# Mutating a nanobody against a Pseudomonas carboxypeptidase regulatory-like domain

Target sequence: MKSPKHLFLTLPLIATLAGCMNISGVVRDKPTGNPISSASVTINNVSATTNAMGAYNLTGPFIPSHVIFVNAPGYNIYTKSVGKEQIHDIELVPRQ

Starting nanobody: QVQLQESGGGLVQAGGSLRLSCTTSGFTSGDLLSSWFRQAPGEEREFVGAIITADGHEDYADSVKGRFTISRDNAKNTFYLQMNSLKTEDTAVYYCARLVTIGDGIVRIVWGQGTQVTVSS

Co-folded model of the target and the binder:
Amino acid sequence: MKSPKHLFLTLPLIATLAGCMNISGVVRDKPTGNPISSASVTINNVSATTNAMGAYNLTGPFIPSHVIFVNAPGYNIYTKSVGKEQIHDIELVPRQ
Amino acid sequence: QVQLQESGGGLVQAGGSLRLSCTTSGFTSGDLLSSWFRQAPGEEREFVGAIITADGHEDYADSVKGRFTISRDNAKNTFYLQMNSLKTEDTAVYYCARLVTIGDGIVRIVWGQGTQVTVSS
């Protein structure tokens, strides 16, 4: 009586290459909810400035571990990992 | 090519102090901010603090306020993280990062390679 040999199927290693991601959202003043125009949003070597509606859009070869930097005159610096979300709505805290 | 190099990491007892350095080499046409991050095993990279070049404004994570201080030595293209009253939860790889331009007008983040800080009880 023969036991069947266990065949370990190794799944192929899926190489996940960083593709282009579109990251967008709105930057607002946290106390009021009002949009902040002229905020700078930077990921790696890609940056944009928010428009009159507080909106921004960045496209680039981003991965979840990359960091979003957001700053505007009169506000504390905001940072967060890109993560898996493509929409990042950001609230900036005014400097004291 | 702009490069950042951290130094000054090591093993320290709780309650102790360390000073990390971050030295920049290569050409920059503008410098917007200098910052420190840290990453403990199995965790995401966490903001520690930053200083804005134009006005010297400093911003720190709540977990380090009053214990950590950023300073600059522009003559040496170096900025520092002074860490006092260290706790075991401060154990992490520390990274410096700067927001700069390099003659093309594009704002970008440059990262260092990281330095290990280990705080033992």

The target was a carboxypeptidase regulatory-like domain-containing protein from Pseudomonas, possibly a single domain of it. All structures and binding effects here were predicted by computation, not measured. Numbering runs sequentially along each chain, without an antibody scheme.

The site combined a largely nonpolar strand surface (V67, F69 and T79, with loop residue I77), a polar stretch from T42 to S47, and loop residues N76 and R95. The nanobody set framework residues F37 and W111 on the nonpolar surface, ran CDR3 along the polar stretch, and placed CDR2 against the target's N76, I77 and R95. Each step mutated the template, meaning the best design so far.

## Step 1: H57L/V107N

In CDR2, H57 rested against target R95, while V107 in CDR3 only grazed target T42 and N44 through S47. The pair lowered predicted affinity, and the template was kept. No reliable binding pose emerged, so contacts could not show which mutation was responsible.

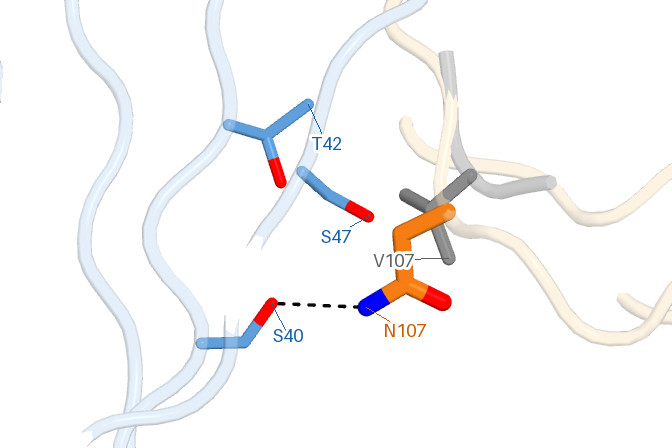
V107N beside target S40, T42 and S47, with the old side chain gray, the new one orange and target residues blue. These views use one predicted model apiece and draw its polar contacts as dashes; the text goes by what most predictions agree on, which may be fewer bonds.

## Step 2: S35L/H57Y

S35 in CDR1 just brushed target F69, and H57 lay on target R95. The binder bearing S35L/H57Y performed about like the template in the prediction and was not carried forward.

L35 now pressed on F69, and Y57 kept R95 while hydrogen bonding to target N76. However, binder L99 lost target F69 and binder I109 lost target I43, so gains and losses may have cancelled.

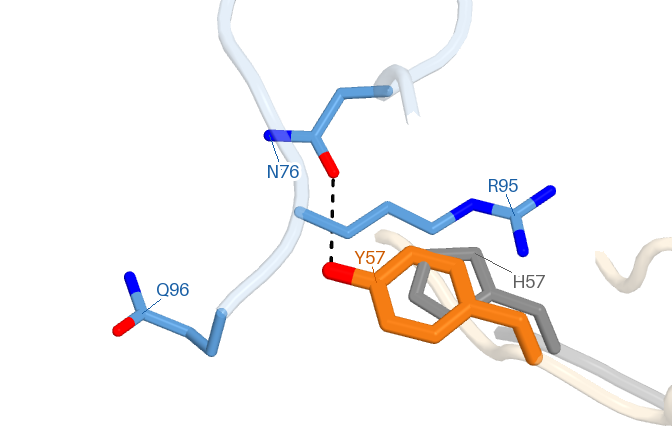
H57Y with target N76, R95 and Q96.

## Step 3: D59G/R108S

D59 in CDR2 sat against target N76 and hydrogen bonded to the backbone of target I77; R108 in CDR3 leaned on target N45. The bottom line was far poorer predicted binding, and the template stood.

The variant could not be placed with confidence. Glycine has no side chain to make the aspartate's hydrogen bond, a plausible cost, though the two mutations were not separated.

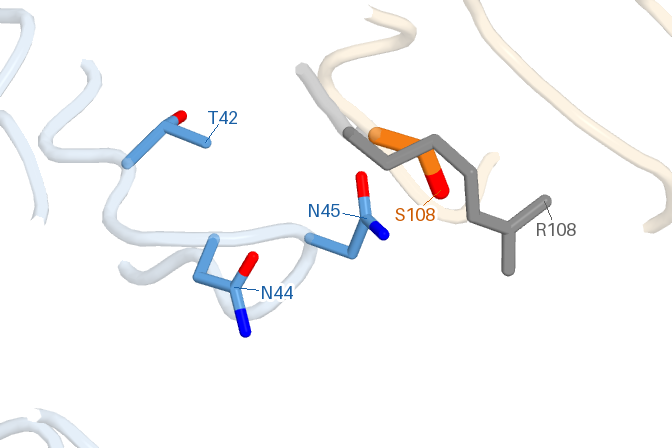
R108S with target T42, N44 and N45.

## Step 4: I52K/I109L

I52 in CDR2 touched target I77. I109 in CDR3 contacted target T42, I43 and F69, and shared a backbone hydrogen bond with target N44. Computed against the template, the outcome was positive for binding, and this variant became the template.

K52 kept I77 and added hydrogen bonds to target N71 and the backbone of A72 and Y75. L109 retained F69 and the N44 bond. Elsewhere, binder L99 reached N71, the V107 backbone bonded to target S47, and W111 bonded to N44. Lysine offers a nonpolar stem with a donor at its tip, and leucine may have let CDR3 settle better; either could have contributed.

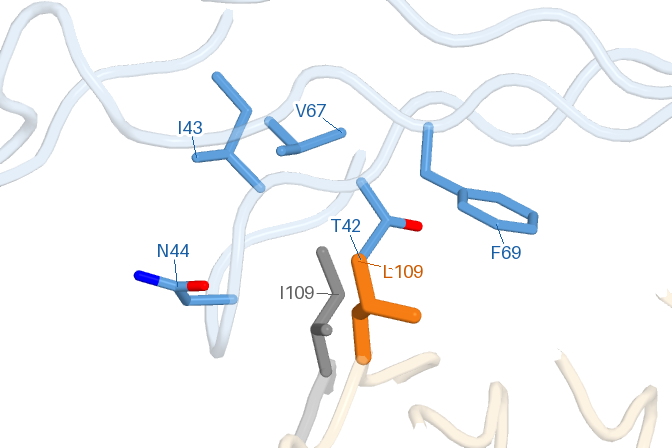
I109L with target T42, I43, N44, V67 and F69.

## Step 5: L99R/R108L

L99 in CDR3 lay against target T42, F69 and N71, and R108 against target N45. With L99R/R108L, the modelled binder appeared to bind far less tightly, and both were dropped.

There was no dependable pose to inspect. Putting a charge where leucine had covered an aromatic ring probably carried a desolvation cost, although R108L may also have hurt.

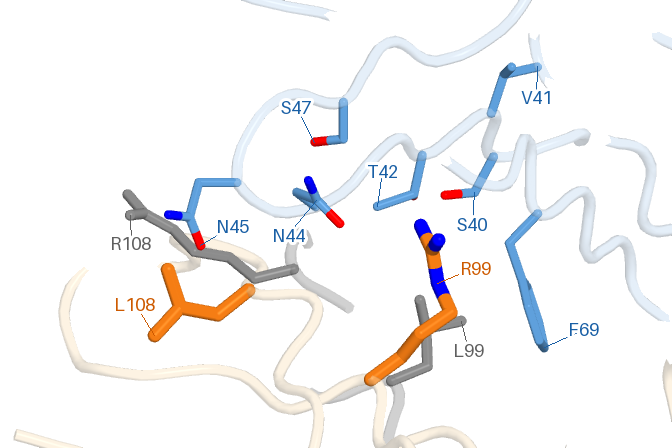
L99R/R108L laid onto the template's pose, near target T42, N44, N45 and F69.

## Step 6: D59F/R108N

Binder D59 still held target N76 and the I77 backbone, and R108 still met target N45. The prediction flagged this pair as probably far looser than the template, which was retained.

No convincing complex resulted. Phenylalanine, like glycine, cannot supply the aspartate's hydrogen bond, but position 108 had changed alongside on both occasions.

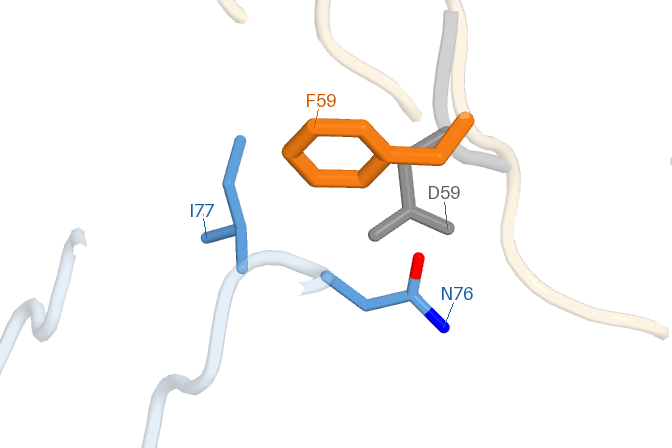
D59F laid onto the template's pose, beside target N76 and I77.

## Step 7: K52M/R108A

Binder K52 bonded to target N71, A72 and Y75 and touched I77, while R108 rested on target N45. These mutations raised predicted affinity, and both entered the template.

M52 kept only the I77 contact, and A108 still reached N45. Framework E44 gained target S81, while binder L99 lost N71. Apparently neither the lysine's hydrogen bonds nor the long arginine was essential, which made the loss of D59 the likelier problem in steps 3 and 6. The contacts alone did not explain the gain.

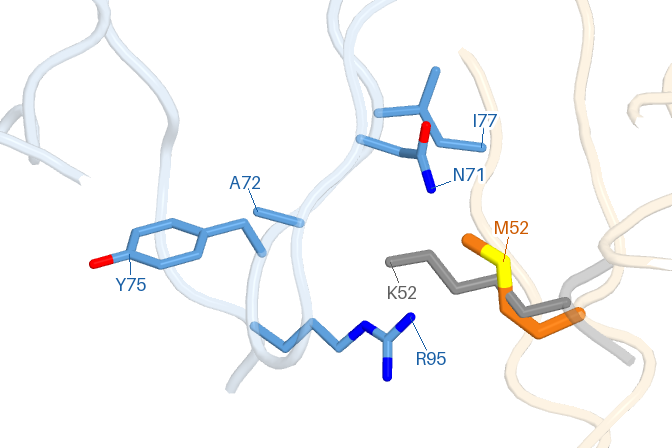
K52M with target N71, A72, Y75, I77 and R95.

## Step 8: L33M/A50M

In this template, L33 of CDR1 sat on target F69, and A50 of CDR2 skimmed target I77. The binder bearing L33M/A50M underperformed the template by a wide computed margin and was set aside.

Its placement was uncertain. Two longer side chains may have crowded the surface around F69 and I77.

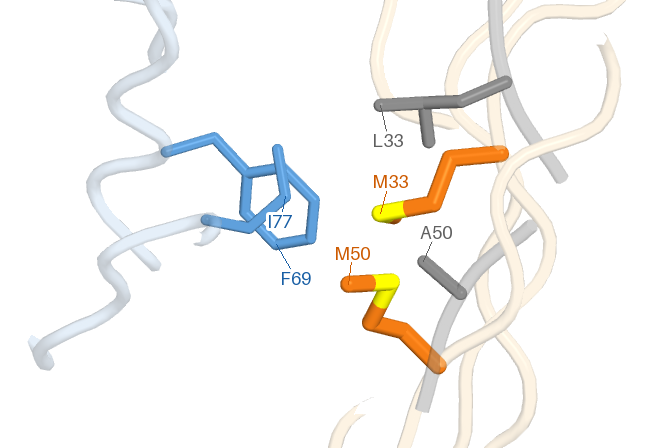
L33M/A50M with target F69 and I77.

## Step 9: D55W/V107L

D55 in CDR2 formed a salt bridge with target R95, and the backbone of binder V107 bonded to target S47. The net result was far poorer predicted binding, leaving the template unchanged.

No trustworthy pose was found. Tryptophan removed the charge that paired with R95, and leucine lacks the beta branching that favors an extended backbone; either might have mattered.

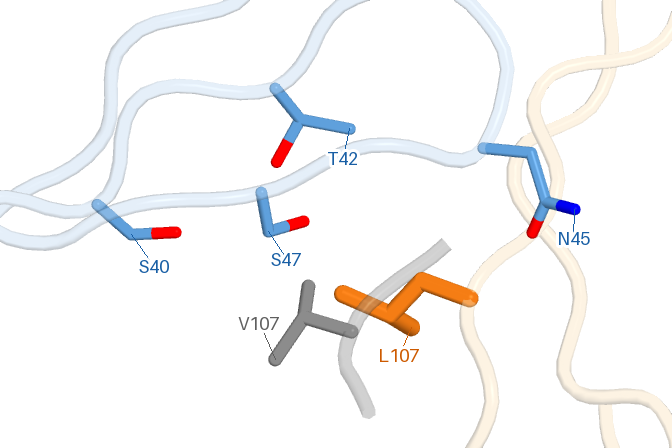
V107L with target S40, T42, N45 and S47.

## Step 10: L33H/A108L

Binder L33 contacted target F69, and A108 contacted target N45. Against the template, the computed outcome was strongly negative for binding, and neither mutation was kept.

Without a well-defined complex, the cause stayed open. Histidine may have been too polar beside F69, or leucine poorly suited to the amide of N45.

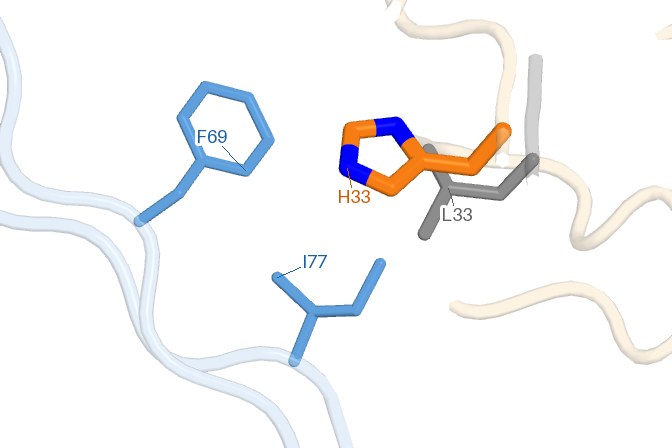
L33H with target F69 and I77.

## Step 11: M52Y/H57F

In CDR2, M52 lay on target I77 and H57 on target R95. With M52Y/H57F, the modelled binder appeared to bind more tightly, and it became the template.

Y52 and F57 kept the same partners, so no new contact accounted for the gain. Broad rings may simply have covered them better, tyrosine against the isoleucine and phenylalanine against the arginine, whose flat, charged head often favors aromatic faces. The share of each was unresolved.

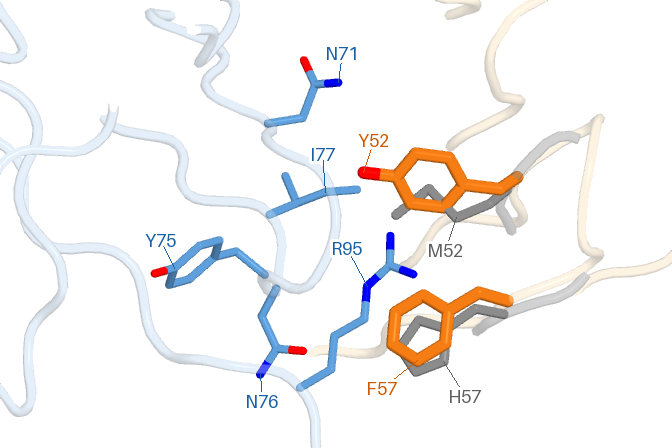
M52Y/H57F with target N71, Y75, N76, I77 and R95.

## Step 12: L33I/I106R

Binder L33 touched target F69, whereas I106 in CDR3 had no consistent partner. This pair was flagged as probably tighter than the template in the prediction, and both mutations were carried forward.

I33 spanned target F69, N71 and I77, R106 hydrogen bonded to the backbone of target N45, and binder Y52 gained target R95. The benefit could have come from isoleucine's different branching, from giving an idle position a long hydrogen-bond donor, or from both.

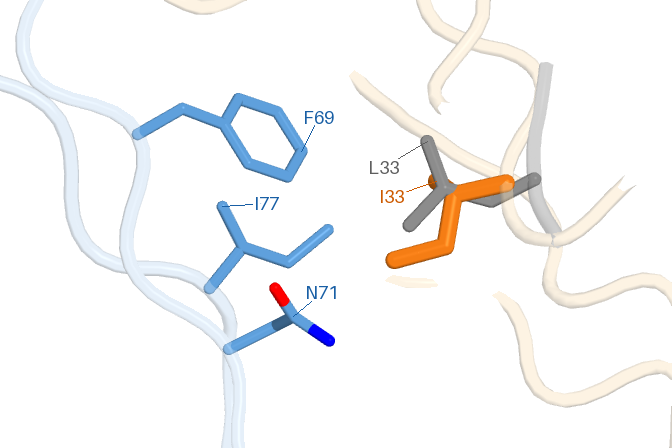
L33I with target F69, N71 and I77.

## Step 13: A108R/L109S

Binder A108 met target N45; L109 covered target F69 and paired with the backbone of target N44. The mutations lowered predicted affinity, so the template stayed.

R108 added a hydrogen bond to N45, and S109 added one to the N44 backbone while still touching F69. Despite a few other gains, binder I33 lost F69, framework E44 lost its bond to target S81, and framework R45 lost target V67. Extra hydrogen bonds, which compete with water, probably did not repay the reduced nonpolar cover.

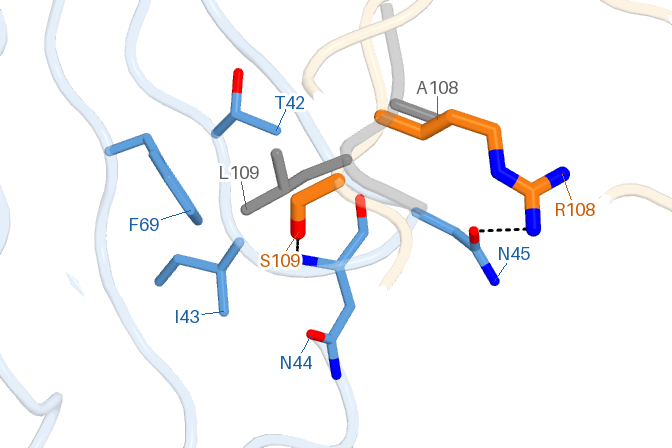
A108R/L109S with target T42, I43, N44, N45 and F69.

## Step 14: A50W/L99T

Binder A50 made only glancing contact with target I77, and L99 sat on target T42 and F69. The upshot was far poorer predicted binding, and the variant was discarded.

The nanobody adopted a different pose, with W50 against target V67, T79 and K80, and T99 touching only F69. The large indole probably did not fit the original arrangement, and the shorter threonine may have done less to hold it.

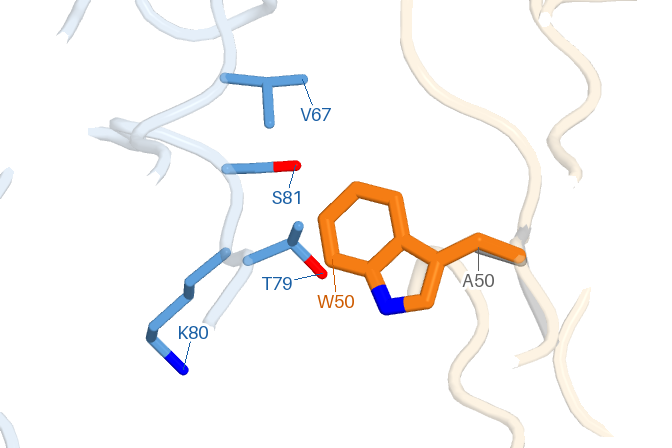
A50W with target V67, T79, K80 and S81, the template laid onto the variant's pose.

## Step 15: V107T/L109R

Binder V107 and L109 bonded through their backbones to target S47 and N44 respectively, and L109 also touched target F69. The computed comparison with the template was strongly negative for binding, and the pair was dropped.

No pose was reliable. Like serine before it, arginine put a polar group beside F69, a likely liability, though threonine at 107 could have added to the loss.

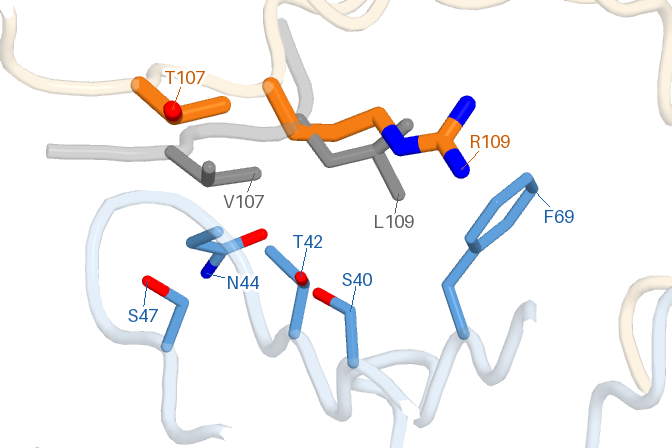
V107T/L109R laid onto the template's pose, near target T42, N44, S47 and F69.

## Step 16: F57N/L99F

Binder F57 rested on target R95, and L99 on target T42 and F69. With F57N/L99F, the nanobody appeared to bind far less tightly in the prediction, and the template was kept.

The complex was too uncertain to read. Asparagine gave up the ring against R95, while phenylalanine may have been too bulky or rigid for the leucine's place.

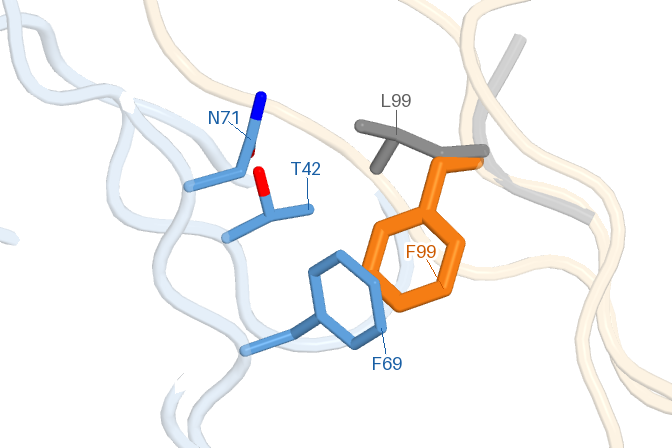
L99F laid onto the template's pose, beside target T42, F69 and N71.

## Step 17: S35I/R106M

Binder S35 lightly touched target F69, and R106 bonded to the backbone of target N45. The pair was flagged as probably indistinguishable from the template in predicted binding, and was not adopted.

I35 made firmer contact with F69, but M106 lost the hydrogen bond and only grazed target S47, and binder Y52 lost target R95. As in step 2, better packing at 35 may have been offset elsewhere.

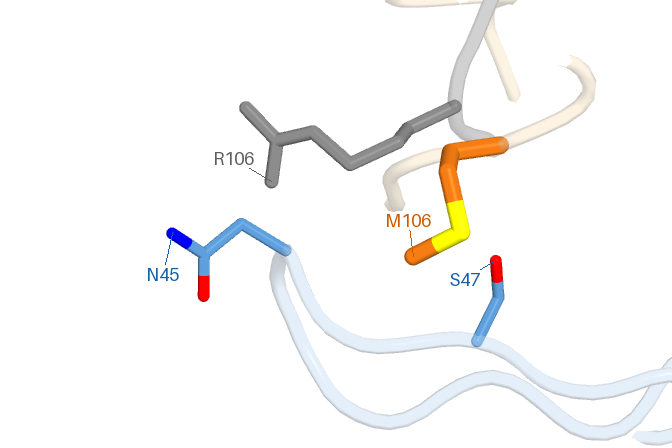
R106M with target N45 and S47.

## Step 18: F57K/D59T

Binder F57 lay against target R95, and D59 hydrogen bonded to target N76 and the I77 backbone. The binder bearing F57K/D59T fell far short of the template in predicted binding and was not kept.

It had no well-defined pose. Lysine would have brought a positive charge next to R95, and threonine may have been unable to reproduce the aspartate's bonds.

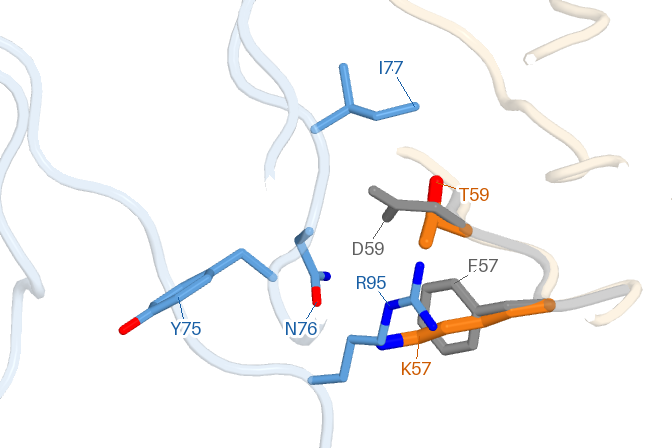
F57K/D59T laid onto the template's pose, near target Y75, N76, I77 and R95.

## The resulting design

The best design was the template from step 12: QVQLQESGGGLVQAGGSLRLSCTTSGFTSGDLISSWFRQAPGEEREFVGAIYTADGFEDYADSVKGRFTISRDNAKNTFYLQMNSLKTEDTAVYYCARLVTIGDGRVALVWGQGTQVTVSS

It carried L33I/I52Y/H57F/I106R/R108A/I109L and was predicted to bind far better than the starting nanobody. In its confidently modelled interface, binder Y52 also hydrogen bonded to the backbone of target Y75.

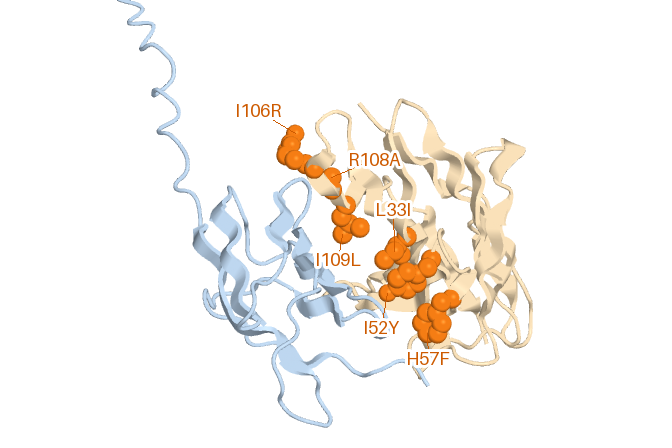
The whole final complex, with the target pale blue, the binder pale orange and side chains that differ from the start as orange spheres.

## What this target wants from a binder

Because mutations came in pairs, preferences at single positions remain inferences. The predictions favored medium-sized aliphatic side chains around target F69, namely binder I33, L99 and L109. Framework F37, F47 and W111, never varied, extended that cover across target V67, I77 and T79.

In CDR2, they favored aromatic rings at 52 and 57 against target I77 and R95, with D55 retained for the R95 salt bridge and D59 for hydrogen bonds to N76 and I77. CDR3 held the target's polar stretch through backbone bonds from V107 and L109; alanine sufficed at 108, and arginine at 106 reached the backbone of target N45.

The predictions disfavored designs that put polar or charged residues at binder positions 33, 99 or 109, enlarged A50, removed the ring at 57, or replaced D55, D59, L99 or V107. Added hydrogen bonds did not rescue a design that gave up nonpolar cover around target F69.